This site asks a binder to cover nonpolar side chains while accommodating the charges and exposed backbone groups scattered among them. The target is a DUF4258 domain-containing protein from Pseudomonadota, and the binder is a three-helix minibinder of 67 residues. Every structure and binding verdict here is computed from a model, not measured.

Target sequence: MKLGIVSSHARMSMKRRGIPPLALETLFAYGRIEHAPHGSRVVYFSRVGKAALSKLHPPKQIDRWADMYAVLDPQNEVITVGYRTNRIRRH

Starting binder: MNNEVDDTVEAGARLFKLFPELRRLYREEGLSRKELRAVVERAAREYKLTEDQVERAYAMVNFIASQ

A model of the two together, with the target as the first chain:
Amino acid sequence: MKLGIVSSHARMSMKRRGIPPLALETLFAYGRIEHAPHGSRVVYFSRVGKAALSKLHPPKQIDRWADMYAVLDPQNEVITVGYRTNRIRRH
Amino acid sequence: MNNEVDDTVEAGARLFKLFPELRRLYREEGLSRKELRAVVERAAREYKLTEDQVERAYAMVNFIASQ
């Protein structure tokens, strides 16, 4: 076993937060990347992305996933997945 | 805005079909991260994916290959 080479941190975060894999796939399919300082990026549902979800899913599902986000490091690795209400909201 | 939403739905559907194939190629065919990224690049040319869409697909490759 080799320490420090592979990390399942994002998968563990999804497990702890009850985020199904389908939700992450939906986020990456319909989401938008916002660039943040120091080369990090956030994937989230923009206003357009939420509208796209509404064409595919009932409104209650949209409320459930609409505030989901993922954080990417500069190497495009998913390091966090979670739900926020106003921390990463951008126009 | 309506056109942008329709475009997002269409592009999202293409990515949503791509992701299970990347997973299959990784799990069943043993493709490396580099080889999976090449698949994304081919798909990007074929489907005319934007840079943003390709970045999200690369992130999915990394996630599939188990961070």
């Amino acid at each position: 076993m080799k320490l420090g080479i592979v990390s399942s941190h994002a998968r563990m975060s999804m497990k702890r937060r009850g985020i199904p894999p389908l939700a992450l796939e939906t986020l990456f399919a319909y989401g938008r990347i916002e660039h943040a300082p120091h080369g990090s990026r956030v994937v989230y549902f923009s206003r357009v992305g939420k509208a796209a979800l509404s064409k595919l899913h009932p409104p209650k599902q949209i409320d459930r996933w609409a505030d989901m986000y993922a954080v990417l490091d500069p190497q495009n690795e998913v390091i966090t997945v979670g739900y926020r209400t106003n921390r990463i909201r951008r126009h | 805005m309506n056109n942008e939403v329709d475009d997002t739905v269409e592009a999202g559907a293409r990515l949503f079909k791509l992701f299970p194939e990347l997973r299959r190629l990784y799990r069943e065919e043993g493709l490396s991260r580099k080889e999976l990224r090449a698949v994304v690049e081919r798909a990007a040319r074929e489907y005319k994916l934007t840079e943003d869409q390709v970045e999200r697909a690369y992130a999915m490759v990394n996630f599939i290959a188990s961070q």

The binder's first helix lies along two helical stretches of the target, L22 to Y30 and V48 to K55. Its third helix runs from target I33, across F28, to a patch around M14 and L24. Each step alters the template, meaning the best design so far.

## Step 1: A13Y and F63Q

Binder A13 makes a backbone hydrogen bond to target Y30, and binder F63 rests against target R11, M14, L24 and V78. The A13Y/F63Q variant shows a large loss in predicted affinity. It cannot be placed reliably on the target. Losing a nonpolar ring is a plausible cause, but the added tyrosine may contribute.

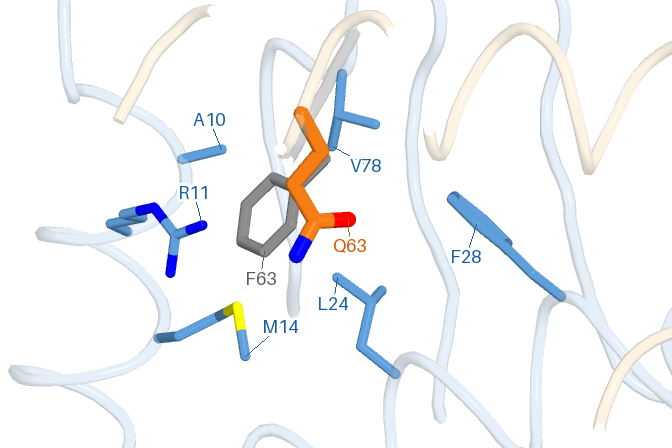
F63Q, overlaid on the earlier pose near target R11, M14, L24 and V78, with the old side chain gray, the new one orange and target residues blue. These views use one predicted model apiece and draw its polar contacts as dashes; the discussion ignores those that don't recur across predictions.

## Step 2: A13L

Binder A13, beside target Y30, now changes alone. It would seem that A13L leaves predicted affinity about where it was. The leucine only grazes Y30 and the hydrogen bond is no longer seen, so the extra bulk apparently finds little to cover. The starting design remains the template.

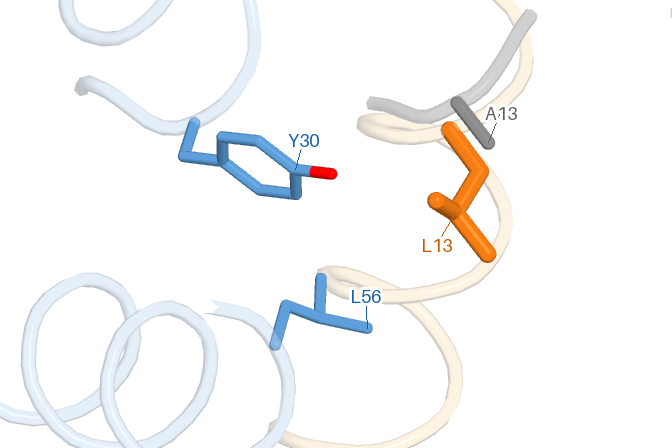
A13L beside target Y30 and L56.

## Step 3: T8A

Binder T8, in the first helix, lies against target V48 and A52. With T8A, the modelled complex seems about as tightly bound. Alanine brushes those residues and target Y30, while binder S66 gains a hydrogen bond to target S7. Either the threonine contributes little or the distant gain offsets its loss. T8 stays.

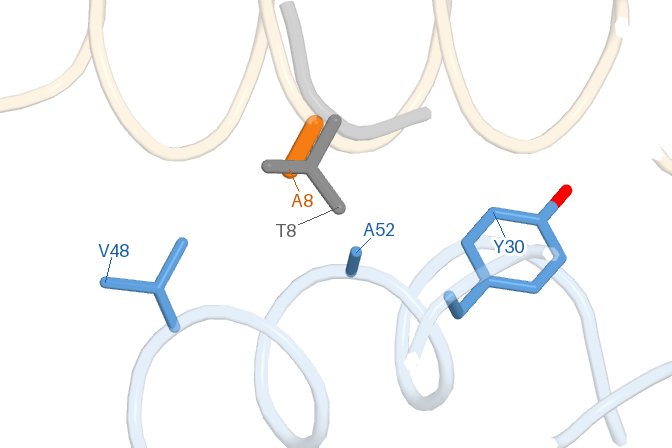
T8A near target Y30, V48 and A52.

## Step 4: E4Y and S66Y

These substitutions sit at opposite ends of the binder, where E4 touches target V48 and S66 skims target S7 and R11. Against the template, the E4Y/S66Y variant is predicted to bind far more weakly. No dependable complex emerges, so contacts cannot explain the loss or assign it to either tyrosine.

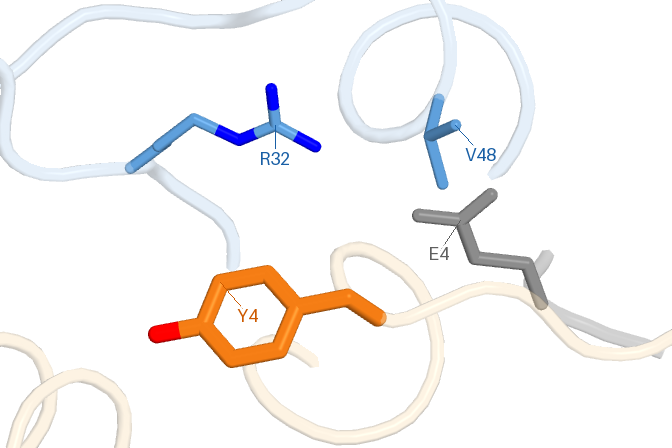
E4Y, overlaid on the earlier pose near target R32 and V48.

## Step 5: E55Q

Binder E55, in the third helix, touches target I33, forms a salt bridge with target R41 and makes a backbone hydrogen bond to target N76. Once E55Q is introduced, the design becomes a tighter predicted binder and the new template.

Q55 hydrogen bonds to N76 but gives up the I33 and R41 contacts, and binder V9 parts from target K55. A salt bridge must repay the cost of stripping water from its charges, so a neutral amide may be the cheaper polar partner here.

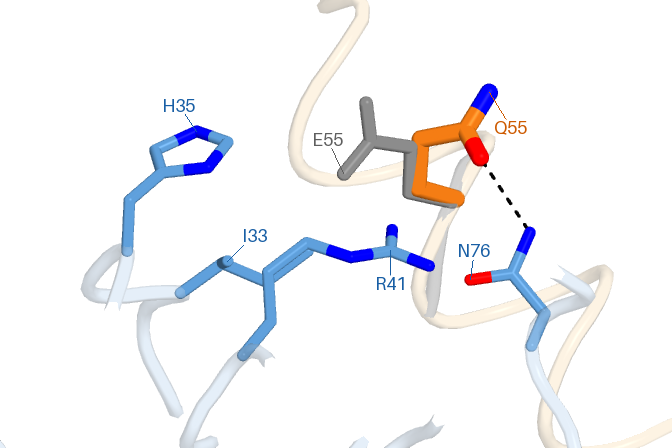
E55Q among target I33, H35, R41 and N76.

## Step 6: L15N

Binder L15 meets the methyl group of target A29. Variant L15N shows a large drop in computed affinity. Asparagine still reaches A29, and binder F63 picks up target V6, but binder F16 and F19 lose target E25, and binder D52 loses its hydrogen bond to target I33. Such scattered changes suggest that leucine helps hold the helices in position, a job poorly suited to a polar side chain.

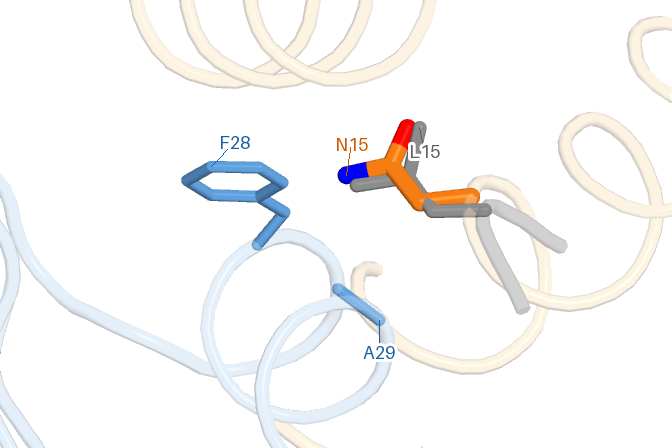
L15N beside target F28 and A29.

## Step 7: D52Y

Binder D52 leans on I33, in a target strand, and hydrogen bonds to its backbone. D52Y appears to leave predicted affinity lower. Tyrosine stays against I33 and finds a hydrogen bond to target H35, but the backbone bond is gone. Binder Q55 also trades its bond to target N76 for contact with I33. The new interactions probably fail to repay those displaced.

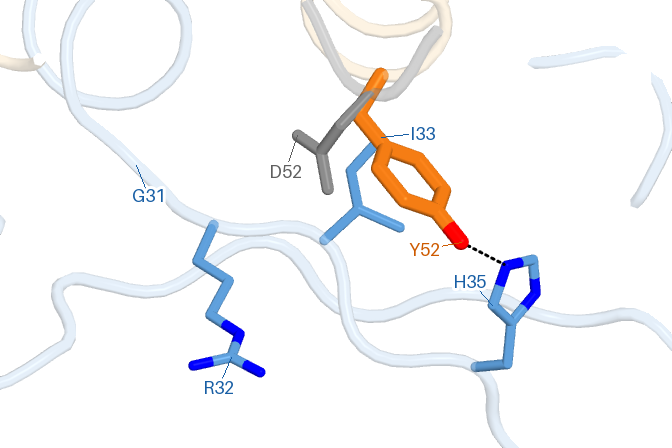
D52Y near target G31, R32, I33 and H35.

## Step 8: A59I

Binder A59, midway along the third helix, faces target F28, L72 and N76. With A59I, the modelled complex seems more loosely bound. Isoleucine has the same partners, yet binder D52 comes away from target I33 and binder Q55 loses its bond to N76. The branched side chain likely acts as a wedge where alanine allows a close approach.

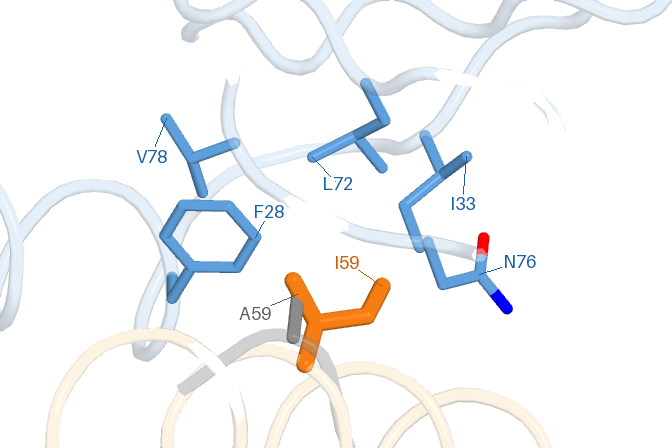
A59I facing target F28, L72 and N76.

## Step 9: R33Q and F63M

Binder R33, in the second helix, forms a salt bridge with target E77, while binder F63 covers target R11, M14, L24 and V78. Compared with the template, the R33Q/F63M variant is expected to bind more weakly. Q33 has no lasting partner, M63 keeps only L24 and V78, and binder A59 loses target N76. The missing charge pair, the reduced coverage or both could be responsible.

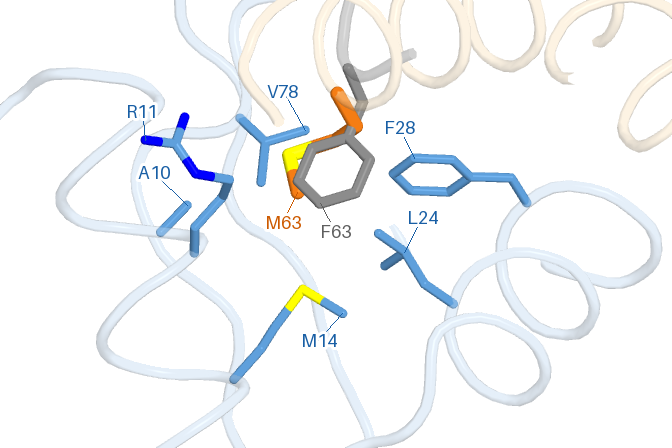
F63M among target R11, M14, L24 and V78.

## Step 10: F16M and F63W

Binder F16 lies across target L22, E25, T26 and A29, and binder F63 occupies the patch around target M14. Once F16M and F63W are introduced, the design becomes a tighter binder in the prediction, and both join E55Q in the template.

M16 keeps E25 and A29, releases L22 and T26, and adds target Y30. W63 retains the phenylalanine's packing partners and extends to target S7 and A10. Binder V5 and D52 also gain target V48 and R32, respectively. The broader indole ring plausibly buries more surface, although the two substitutions cannot be credited separately.

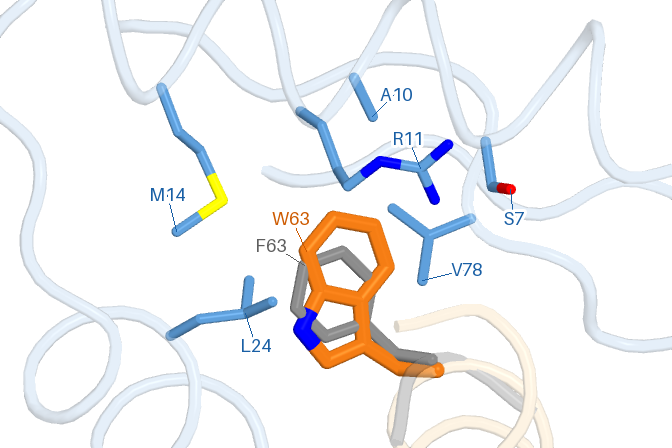
F63W among target S7, A10, R11, M14, L24 and V78.

## Step 11: V5Y and R56L

Binder V5 touches target V48, A51 and K55. Binder R56 hydrogen bonds to the backbone of target F28, A29 and G31 and also lies against target I33 and V43. Variant V5Y/R56L shows essentially no change in predicted affinity and is not kept.

L56 loses the hydrogen bonds but still meets F28, I33 and V43, and Y5 adds target A52. Binder W63 and S66 gain hydrogen bonds to target R11, while the losses include the salt bridge from binder D6 to K55. Nonpolar contact may supply much of what position 56 needs, or the substitutions may offset each other.

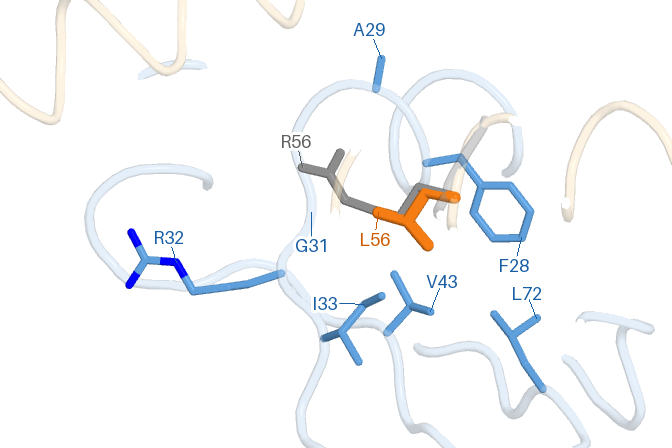
R56L near target F28, A29, G31, I33 and V43.

## Step 12: F19N

Binder F19 spreads over target E25, F28 and A29. It would seem that F19N leaves computed affinity roughly unchanged. Asparagine retains only E25, and a few other contacts lapse, but binder Q55, Y58 and W63 gain target I33, N76 and F28, respectively. The third helix may compensate for the missing ring. The template keeps F19.

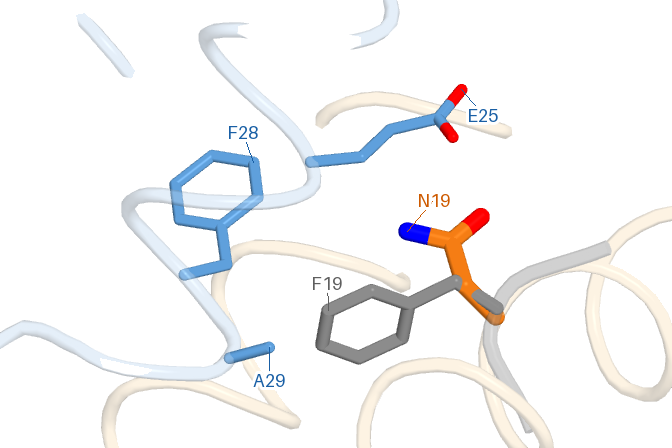
F19N beside target E25, F28 and A29.

## Step 13: V5D and F19D

Aspartate replaces both binder V5, which meets target V48, A51 and K55, and binder F19, which meets target E25, F28 and A29. With V5D and F19D, the complex is predicted to be far more loosely bound, and its geometry is uncertain. Charge is costly against nonpolar surface, and D19 might repel E25, but neither explanation is isolated.

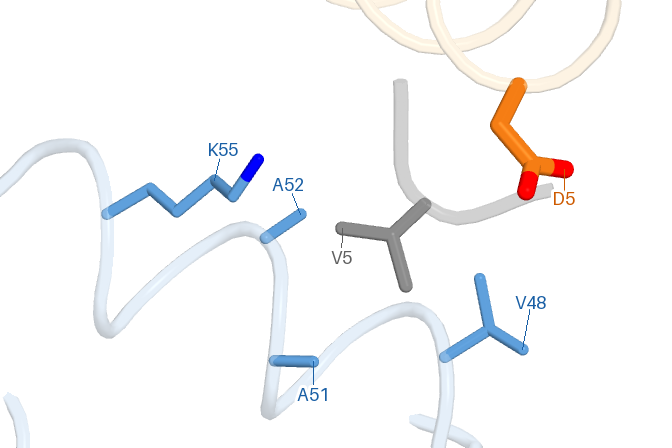
V5D, overlaid on the earlier pose near target V48, A51, A52 and K55.

## Step 14: V9E and W63F

Binder V9 touches target A52, and binder W63 spans the patch from target S7 to V78. Set against the template, the V9E/W63F variant has weaker predicted binding.

E9 keeps A52 and forms a salt bridge with target K55, but binder D6 loses its own bridge to that lysine, and binder V5 leaves target A51 and K55. F63 no longer reaches target S7 or A10. Despite new contacts with target T26 and R11, the smaller ring, the rearrangement around K55 or both probably cost more than is gained.

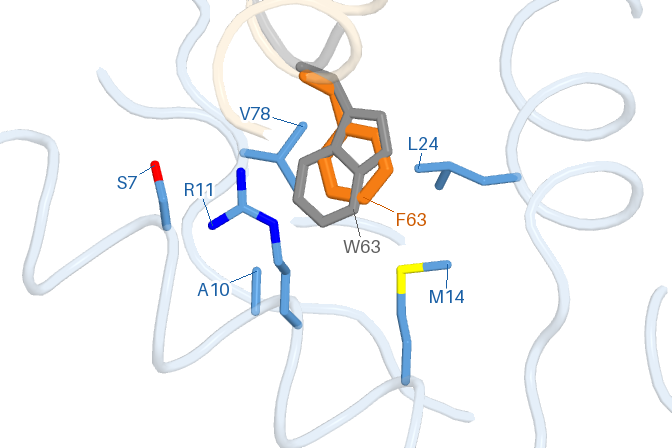
W63F among target S7, A10, R11, M14, L24 and V78.

## Step 15: V9A

Binder V9, against target A52, is now shortened on its own. Once V9A is introduced, predicted binding becomes neither clearly tighter nor weaker. Alanine still reaches A52, as binder V5 now does, so a methyl group seems sufficient here. The template is unchanged.

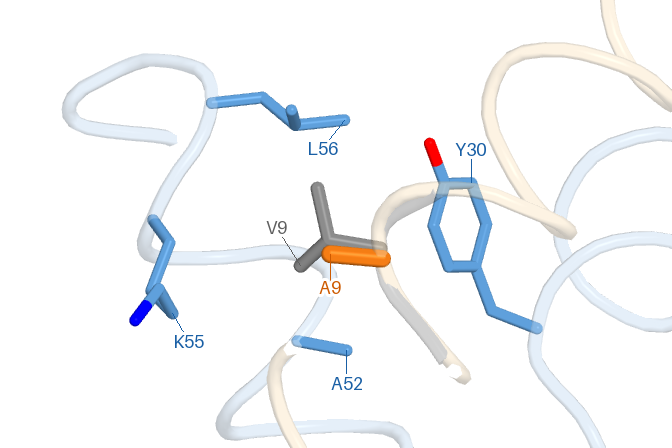
V9A near target Y30, A52, K55 and L56.

## Step 16: E4K

Binder E4 rests on target V48 near the start of the first helix. Variant E4K shows about the same computed affinity and is not carried forward. Lysine keeps the V48 contact, though binder V5 loses its own. Tolerance of a charge reversal suggests that the charged tip points into solvent.

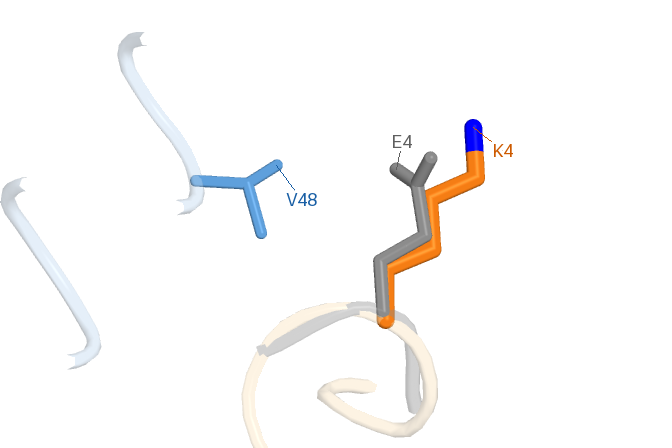
E4K beside target V48.

## Step 17: R56D

Binder R56 offers hydrogen bonds to the backbone of target F28, A29 and G31, and a long side chain to target I33 and V43. R56D appears to leave predicted affinity far lower. The model settles on no trustworthy arrangement. Aspartate presumably supplies neither arginine's donors nor the nonpolar contact that leucine preserves, and its charge would suit backbone carbonyls poorly.

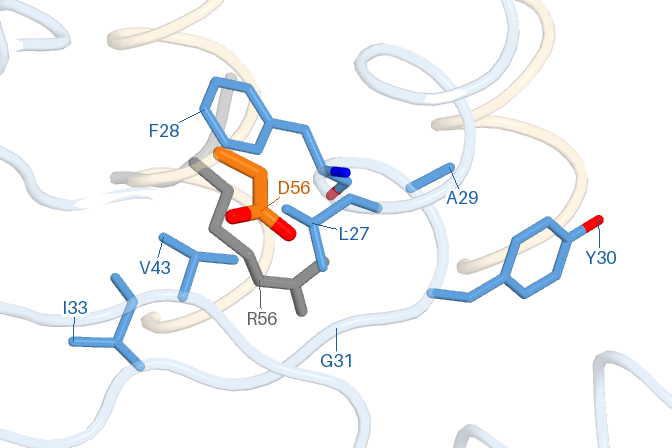
R56D, overlaid on the earlier pose near target F28, A29, G31, I33 and V43.

## Step 18: V5R

Binder V5 sits among target V48, A51 and K55. With V5R, the modelled complex seems less tightly bound. Arginine touches only V48, and binder E4, D6 and T8 lose target V48, K55 and A52, respectively. A long positive side chain near K55 may push this end of the helix away.

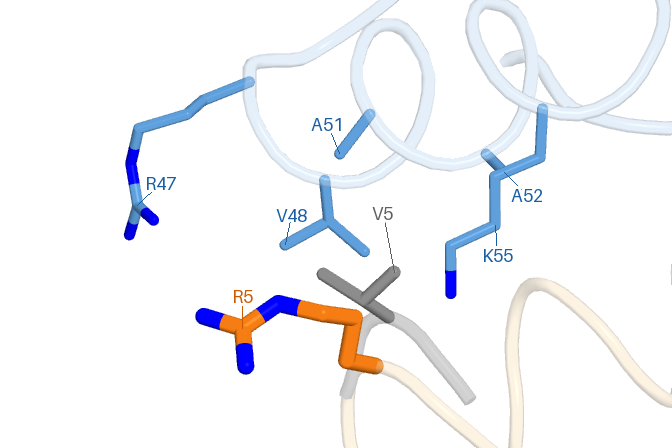
V5R near target R47, V48, A51, A52 and K55.

## The resulting design

The best design carries F16M, E55Q and F63W. Its interface is modelled with confidence, and it is predicted to bind far better than the start.

Final binder: MNNEVDDTVEAGARLMKLFPELRRLYREEGLSRKELRAVVERAAREYKLTEDQVQRAYAMVNWIASQ

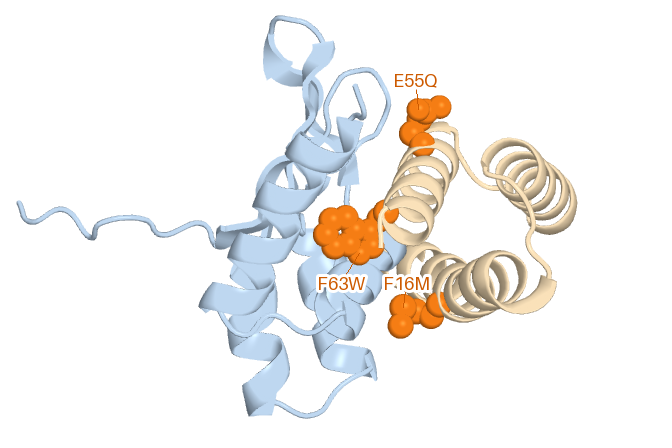
The final complex, with the target pale blue, the binder pale orange and the side chains that differ from the start as orange spheres.

## What the target wants

On the binder's third helix, the predictions favor a large aromatic at position 63, covering target M14, L24 and V78 and reaching toward S7 and A10. Tryptophan, paired with binder M16, does best, though position 63 never changes alone. They also favor a small A59 against target F28 and L72, a neutral Q55 beside target N76, and D52 at the backbone of target I33. Binder position 56 suits arginine, with leucine tolerated alongside V5Y and aspartate strongly disfavored.

On the binder's first helix, the predictions favor a nonpolar L15 against target A29 and an uncharged residue at position 5. Binder positions 4, 8, 9, 13 and 19 each accept a single substitution with little predicted effect. The changes to avoid are asparagine at 15, added bulk at 52 or 59, and charge at 5. A new hydrogen bond or salt bridge deserves caution whenever it displaces existing contacts.